Engineer: The target is a LAGLIDADG homing endonuclease domain protein from a marine sediment metagenome: MCLEAYAAGIMDGDGSIQIQELHDRRTPVTKTRYRFIIYLAGCERAPIDLLCDQWGGGICETQTLTGRSYFKWWVMGDKATRFLEDILPYLVGKTDQALLALEFQHKDRDATDDKAMRARMRTLATRGKNSVTA

The starting binder is a nanobody, numbered sequentially along its chain: QVQLQESGGGSVQPGGSLTLSCAASGYIDENSEMGWFRQAPGKENEGVAAILLIGGLITYADSVKGRFTISRDNAKDTVYLRMNSLKPEDTAIYYCASRNDDPGLGEYEIYWGQGTQVTVSS

This is the structural model for those sequences.
């Protein structure tokens, strides 16, 4: 099995490609920053271990608000860029989100551009969840 | 930062149904978890149902499994709790909650709504 195609399938179904809006909590005046991140959450460790072994990132075990355990995997920076580049040929539902994230990673950061790119990403994520089969 | 507004509470006879709504405003991202807690008089706060916005993982407390359904409207940043086959022991104040667990910062905050009363009595 091609691991890149497997990872693309997971990302199309249960993964998230995000441009996060971050607020600096260290000062009374909040400064807004933006960060590209890939998240995956699930009840089973094995798929997450495969992704982390191949592309790095972090894993944590945590609990839902009802107390049920689950796992998160995340990857950022150059590792996230490599991940998207590796799986891009196999993505179906999140191809546009991946392309936007790669665009975000290749630009000098400008808060105005970053905010607009976050807004575009949120629109694409909603479209992907509501997309029609035709 | 995140403000949560519940609605849909009320009184119903045993066996009846109610649907609670929770509308979120402010910064809600895909790594957030939303859910419902309840507190009956003289009892501890109990997590009832939760949904992870990443991947859509849904969990329930054993006491409500099969009777309650949590769902989400992505277009409206709203979660719902449909409560069927209500029993007197479901009587409580129901609170919407939202949590963002950001692994990069190692911190999280839980945001609470003001609560809505659900009363199940004959």
């Amino acid at each position: 099995m091609c691991l890149e195609a497997y990872a693309a399938g997971i990302m199309d179904g249960d993964g998230s490609i995000q441009i996060q809006e971050l607020h600096d909590r260290r000062t009374p005046v909040t400064k807004t920053r933006y960060r590209f991140i890939i998240y995956l959450a699930g009840c089973e460790r094995a798929p997450i271990d495969l992704l982390c072994d191949q592309w790095g990132g972090g894993i944590c075990e945590t609990q839902t608000l009802t107390g049920r355990s689950y796992f998160k995997w995340w990857v950022m920076g150059d590792k996230a860029t490599r991940f998207l580049e590796d799986i891009l040929p196999y993505l179906v539902g999140k191809t546009d989100q991946a392309l936007l994230a790669l665009e975000f990673q290749h630009k000098d950061r400008d808060a105005t551009d970053d905010k607009a790119m976050r807004a575009r990403m949120r629109t694409l994520a909603t479209r992907g969840k509501n997309s029609v089969t035709a | 930062q995140v403000q949560l507004q519940e609605s849909g509470g009320g009184s119903v006879q045993p066996g009846g149904s109610l649907t609670l709504s929770c509308a979120a405003s402010g910064y809600i991202d895909e790594n957030s978890e939303m859910g419902w807690f309840r507190q009956a008089p003289g009892k501890e706060n109990e997590g009832v149902a939760a949904i992870l916005l990443i991947g859509g993982l849904i969990t329930y407390a054993d006491s409500v499994k099969g009777r309650f359904t949590i769902s989400r409207d992505n277009a409206k940043d709203t979660v719902y709790l449909r409560m069927n086959s209500l029993k007197p022991e479901d009587t409580a104040i129901y609170y919407c909650a939202s949590r963002n667990d950001d692994p990069g910062l190692g911190e999280y905050e839980i945001y609470w709504g003001q609560g809505t009363q659900v009363t199940v009595s004959s």

Where does it sit?

Analyst: Across the target's strands and neighboring helices. CDR1 reaches target S16, Y39 and K129, CDR2 lies against target A41 and Y70, and CDR3 meets target R35 and W74. Binder E33, F37 and A50 surround target L65. All structures here, and all gains, losses and ties, are computed estimates rather than measurements.

Engineer: Call the best design so far the reference. The first step is G to P at position 104 in CDR3, where the glycine grazes target R35. Does it improve complementarity?

Analyst: Yes, predicted binding improves, making this the reference. The proline rests on target W74 and M76. Its ring probably covers that greasy patch while stiffening the loop.

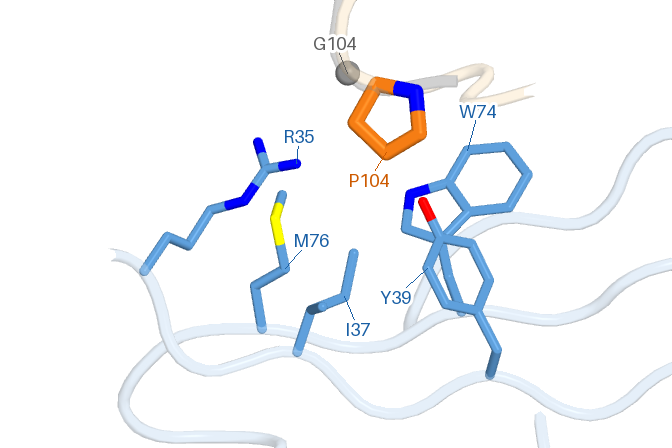
G to P at position 104 near target R35, W74 and M76, with the old side chain gray, the new one orange and target residues blue. The close-ups each come from a single predicted structure, whose polar contacts are dashed; only those that persist from model to model count as bonds in the text.

Engineer: Next, Y to R at position 27 in CDR1 and L to R at position 105 in CDR3. The tyrosine lies against target R118 and R122; the leucine has no lasting contact. What happens to affinity?

Analyst: Predicted affinity rises, and both are kept. Binder R27 hydrogen-bonds to target H23, while binder R105 sits near the like-charged target R35. The hydrogen bond may help, but neither mutation is tested alone.

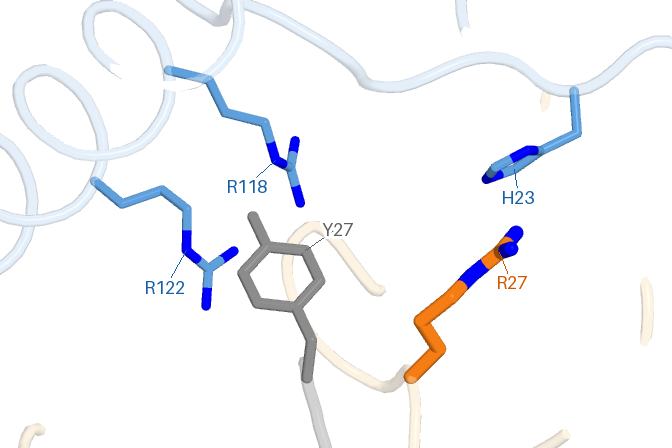
Y to R at position 27, with target H23, R118 and R122.

Engineer: Does A to S at position 50 in CDR2 compromise recognition? The alanine touches target L65.

Analyst: No, predicted recognition is unaffected, and the reference stays. Serine touches the same leucine, apparently being small enough to substitute.

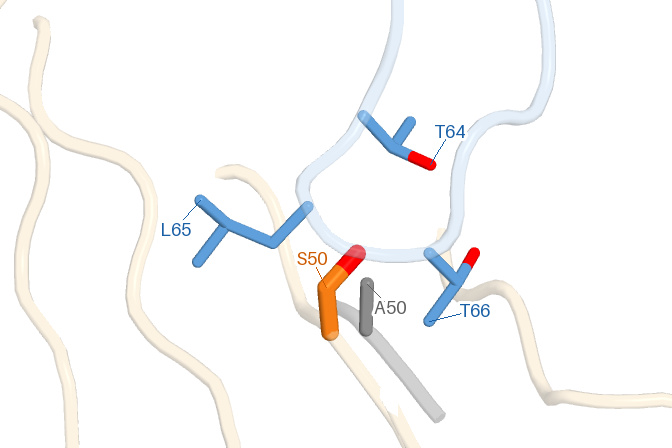
A to S at position 50, with target T64, L65 and T66.

Engineer: Try S to G at position 32, I to V at position 58 and P to I at position 104. The serine has no regular partner, the isoleucine touches target T133, and the proline covers target I37, W74 and M76. Could these tighten the hold?

Analyst: No, the modelled hold is looser, so they are dropped. Binder G32 and V58 make no lasting contact, I104 misses target I37, and binder D102 loses its salt bridge to target R35. Losing proline's rigidity could contribute.

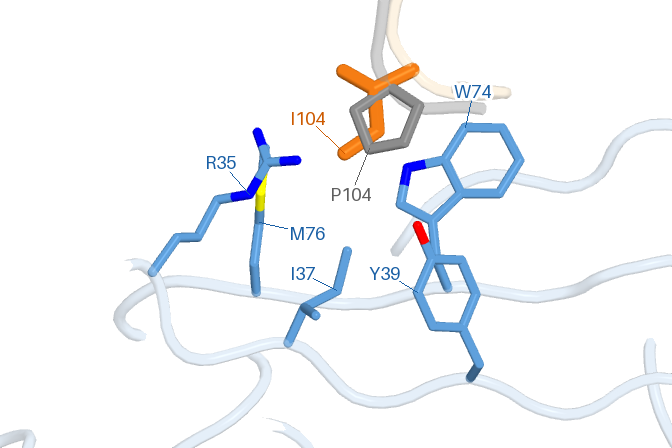
P to I at position 104, with target I37, W74 and M76.

Engineer: Now S to P at position 32, L to R at position 57 and D to S at position 101. Binder L57 leans on target C43 and Y70, D101 pairs with target K72, and S32 has no partner. Stronger than the reference, or weaker?

Analyst: Far weaker in the prediction, and discarded. No reliable bound arrangement emerges, so contacts cannot tell us which mutation is responsible.

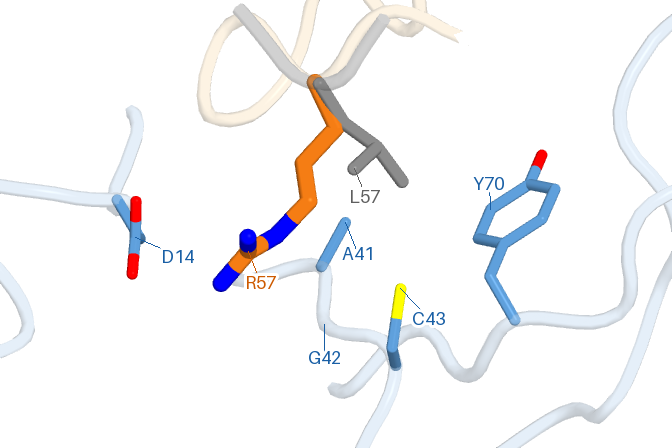
L to R at position 57, with target A41, C43 and Y70.

Engineer: Before I order G to N at position 55 in CDR2, does it hurt binding? The glycine only brushes target G13 and D14.

Analyst: No, it is predicted to help and joins the reference. Asparagine settles against target D14 and hydrogen-bonds to the backbone of target A41. A small polar side chain seems to use space glycine leaves empty.

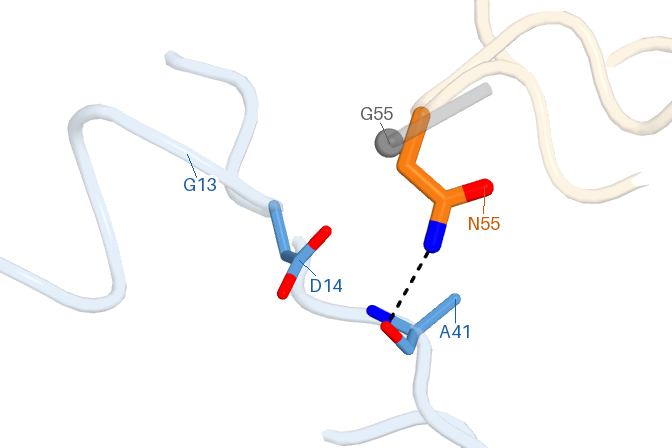
G to N at position 55, with target G13, D14 and A41.

Engineer: Take N to Y at position 31 with P to M at position 104. The asparagine hydrogen-bonds to target Q18 and touches Y39; the proline still covers target I37, W74 and M76. Is complementarity better?

Analyst: No, computed binding worsens sharply, and neither is kept. Tyrosine contacts target Q20 and Y39 without that hydrogen bond. Methionine misses target I37, and binder D102 again loses its salt bridge. Both replacements for proline share those losses, suggesting it organizes CDR3, though neither comes alone.

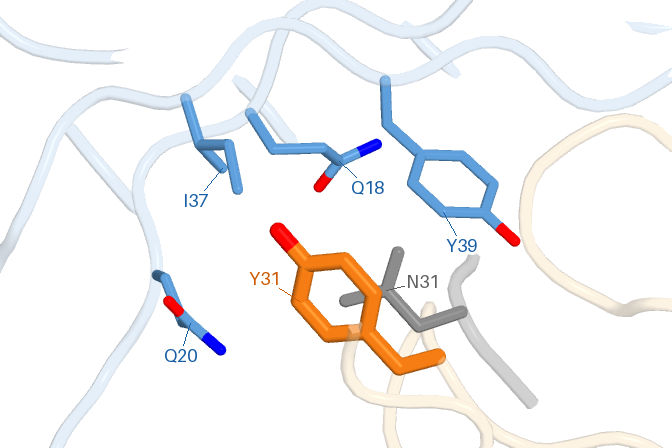
N to Y at position 31, with target Q18, Q20 and Y39.

Engineer: What do R to K at position 99 and D to L at position 102 do to affinity? In CDR3, the arginine touches target L65 and bonds to the Q63 backbone, while the aspartate pairs with target R35.

Analyst: They lower predicted affinity, so the reference stands. Lysine keeps the backbone bond and adds one to target T62, but leaves L65. Leucine just grazes target Y39 and cannot form the salt bridge, a plausible cost.

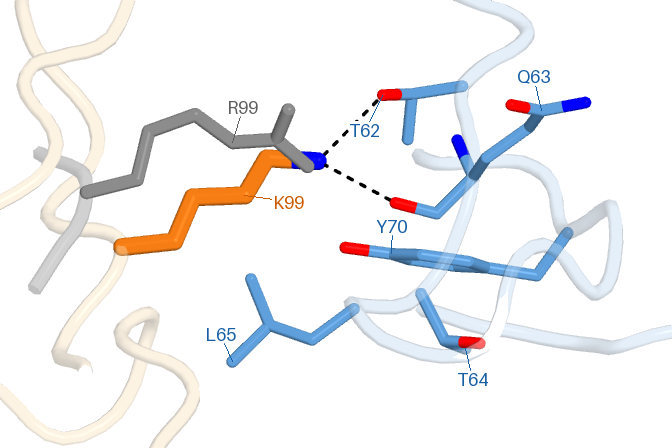
R to K at position 99, with target T62, Q63 and L65.

Engineer: Does I to Y at position 54 in CDR2 compromise recognition? The isoleucine nestles against target S16, Y39 and L40.

Analyst: Yes, severely in the model, and isoleucine stays. Tyrosine bonds to the backbone of target A41 but gives up Y39 and L40. Binder E30 also loses its hydrogen bond to target S16, and binder N55 leaves target D14. The ring is probably too bulky here.

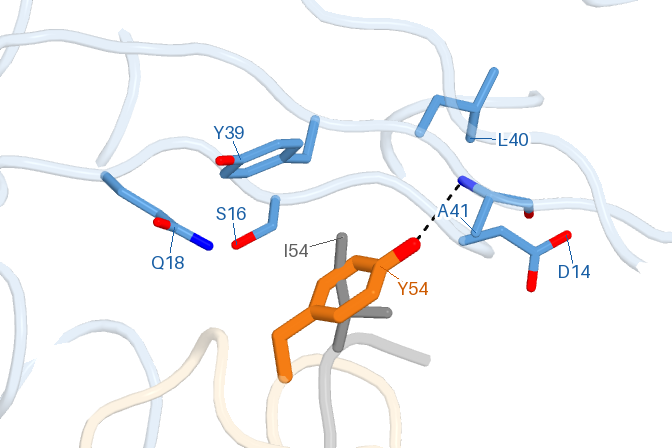
I to Y at position 54, with target S16, Y39, L40 and A41.

Engineer: Consider R to E at position 27, N to D at position 31 and E to Q at position 109. Binder R27 now just skims target H23, N31 meets target Q18 and Y39, and E109 has no lasting contact. A tighter hold?

Analyst: Yes, the predicted hold tightens, and all three carry forward. Binder E27 and the unchanged D29 form salt bridges with target R118. Binder D31 keeps asparagine's contacts and pairs with target K72, while Q109 stays clear. An acidic CDR1 likely suits this basic surface, though individual credit is uncertain.

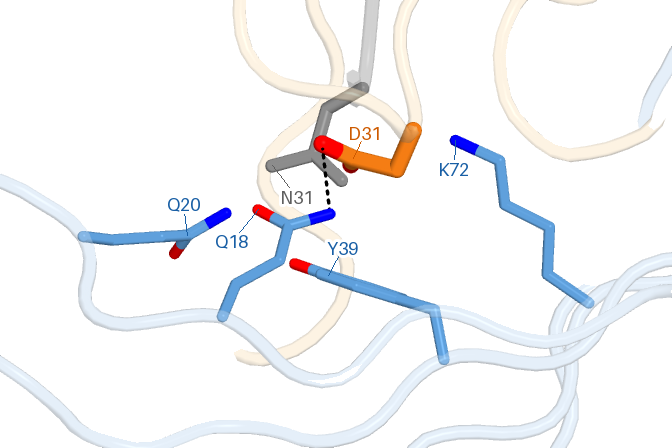
N to D at position 31, with target Q18, Y39 and K72.

Engineer: Next come G to M at position 35 and L to W at position 52. The glycine hardly reaches target L65; the leucine rests on target Y70. Stronger or weaker?

Analyst: Weaker, by prediction, so both are dropped. Tryptophan touches target T62 and Y70, and methionine finds no partner. Binder E33 loses target T64 and its bond to the L65 backbone, suggesting that added bulk displaces it.

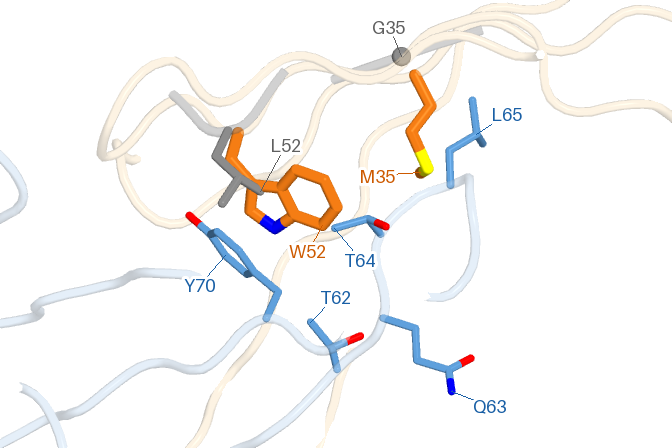
L to W at position 52 and G to M at position 35, with target T62, L65 and Y70.

Engineer: Would ordering R to P at position 105 cost me binding? The arginine sits near target R33 and R35, all positively charged.

Analyst: Yes, predicted binding suffers badly, and arginine remains. Proline touches target C60 and W74, but binder D31 loses hydrogen bonds to target Q18 and K72. Perhaps a third consecutive proline distorts CDR3 and shifts the binder, outweighing any relief from repulsion.

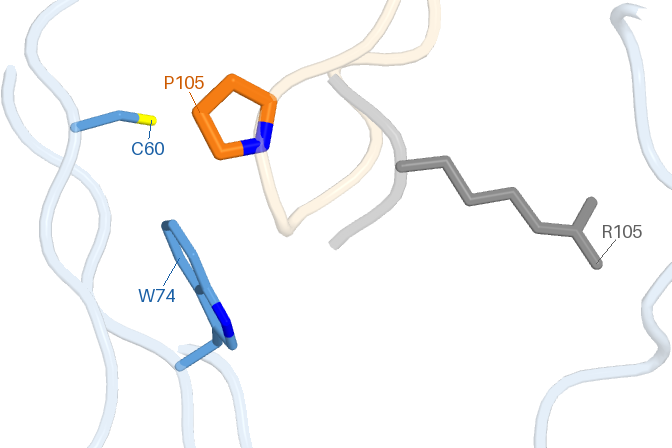
R to P at position 105, with target C60 and W74 and the old binder overlaid on the new pose.

Engineer: Try D to H at position 29, L to Y at position 52 and L to I at position 57. Their respective target partners are R118, through a salt bridge, Y70 and C43. Does the fit improve?

Analyst: No, modelled binding is much worse, and none is kept. Histidine loses the bridge and only grazes target Q18 and Q20. Tyrosine spreads over target T64, Y70 and K72, isoleucine moves to Y70, and binder T59 loses its bond to target T64. Lost charge and crowding are both plausible causes.

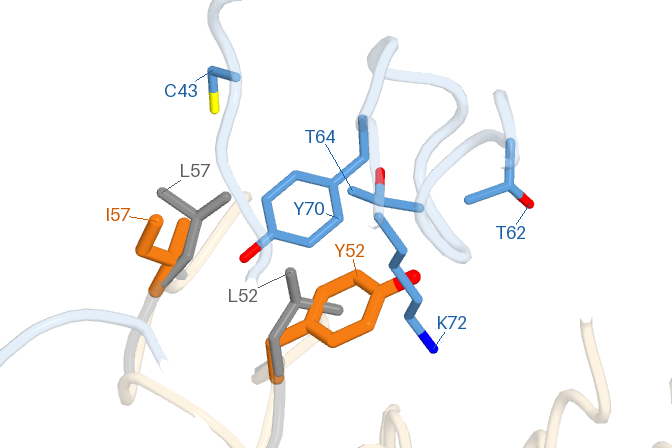
L to Y at position 52 and L to I at position 57, with target C43, T64, Y70 and K72.

Engineer: How does affinity respond to I to D at position 58 and E to I at position 107? The isoleucine skims target A134, and the glutamate pairs with target R25.

Analyst: Computed affinity rises, giving a new reference. Neither new residue holds a contact. Elsewhere, binder E27 and framework D77 gain salt bridges to target R122, while binder D101 loses its bridge to target K72. Any benefit looks indirect, and the contacts leave its source unclear.

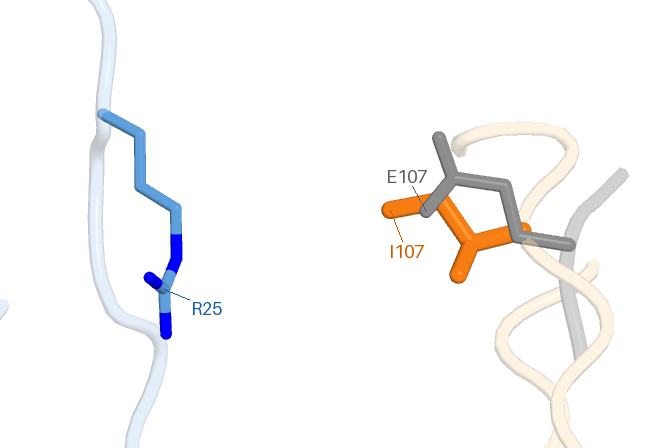
E to I at position 107, with target R25.

Engineer: Do E to Y at position 27 and E to R at position 30 compromise recognition? Binder E27 bridges to target R118 and R122; binder E30 bonds to target S16 and pairs with K129.

Analyst: Yes, predicted recognition falls steeply, so both glutamates stay. Tyrosine lies against target E21 and H23, and arginine finds no lasting partner. Losing the acids facing this basic helical surface is the likely reason.

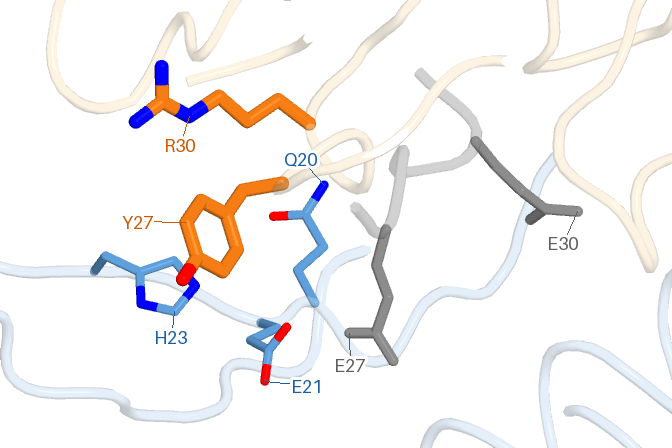
E to Y at position 27 and E to R at position 30, with target Q20, E21 and H23 and the old binder overlaid on the new pose.

Engineer: Combine E to Y at position 27 with I to D at position 28 and T to L at position 59. Besides E27's salt bridges, binder I28's backbone bonds to target R122, and T59 hydrogen-bonds to target T64 and T66 while touching R68. Could the hold tighten?

Analyst: No, it is predicted to be far looser, and the reference stands. Tyrosine has no partner, and aspartate merely brushes target E21 and H23. Leucine touches target T64 and R68 but lacks threonine's hydroxyl. Binder E30 also loses target K129. These polar losses probably add up.

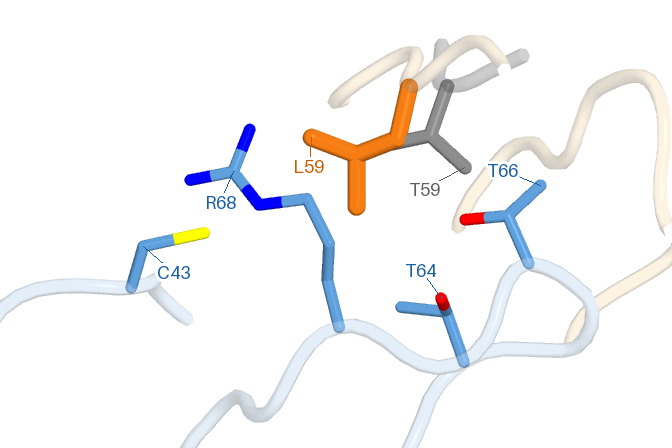
T to L at position 59, with target T64, T66 and R68.

Engineer: On this reference, is A to S at position 50 stronger or weaker? Alanine still touches target L65.

Analyst: Neither; predicted binding is about equal, so alanine stays. Serine keeps that contact, and its hydroxyl seems to add nothing.

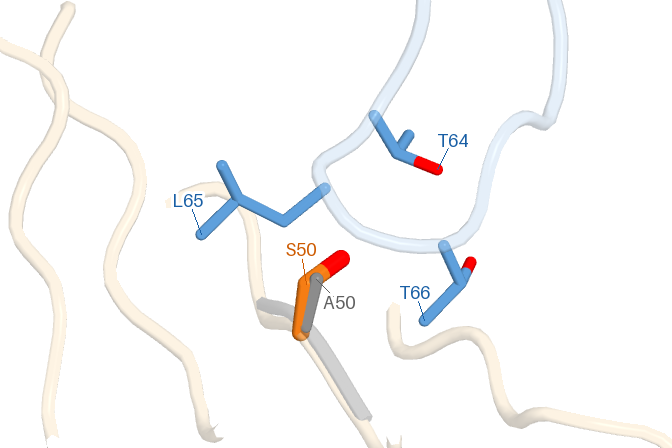
A to S at position 50, beside target T64, L65 and T66.

Engineer: Which design is best overall?

Analyst: The reference from step 14, predicted to bind far better than the start, with a confidently modelled interface: QVQLQESGGGSVQPGGSLTLSCAASGEIDEDSEMGWFRQAPGKENEGVAAILLINGLDTYADSVKGRFTISRDNAKDTVYLRMNSLKPEDTAIYYCASRNDDPPRGIYQIYWGQGTQVTVSS

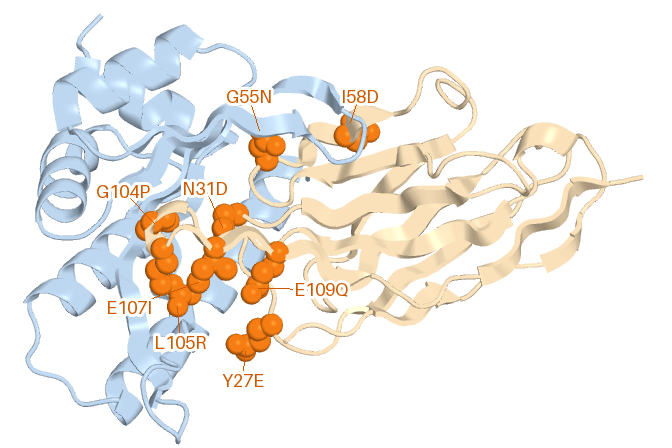
The final complex, with the target pale blue, the binder pale orange and side chains that differ from the start as orange spheres.

Engineer: What does this target want from a binder?

Analyst: The predictions favor an acidic CDR1: E27 and D29 facing target R118 and R122, E30 facing target K129, and D31 hydrogen-bonding to target Q20. In CDR2, they favor compact hydrophobic L52 and I54, polar N55 against target D14, and T59's hydroxyl toward target T64 and T66. Position 50 accepts alanine or serine beside target L65. In CDR3, they favor D102 paired with target R35, and P103 and P104 over target W74.

They disfavor tyrosine at 54 and proline at 105, each tested alone. With less certainty, since the mutations come in groups, they argue against aromatics at 31 or 52, replacing P104, and removing the acids at 27, 29, 30 or 102.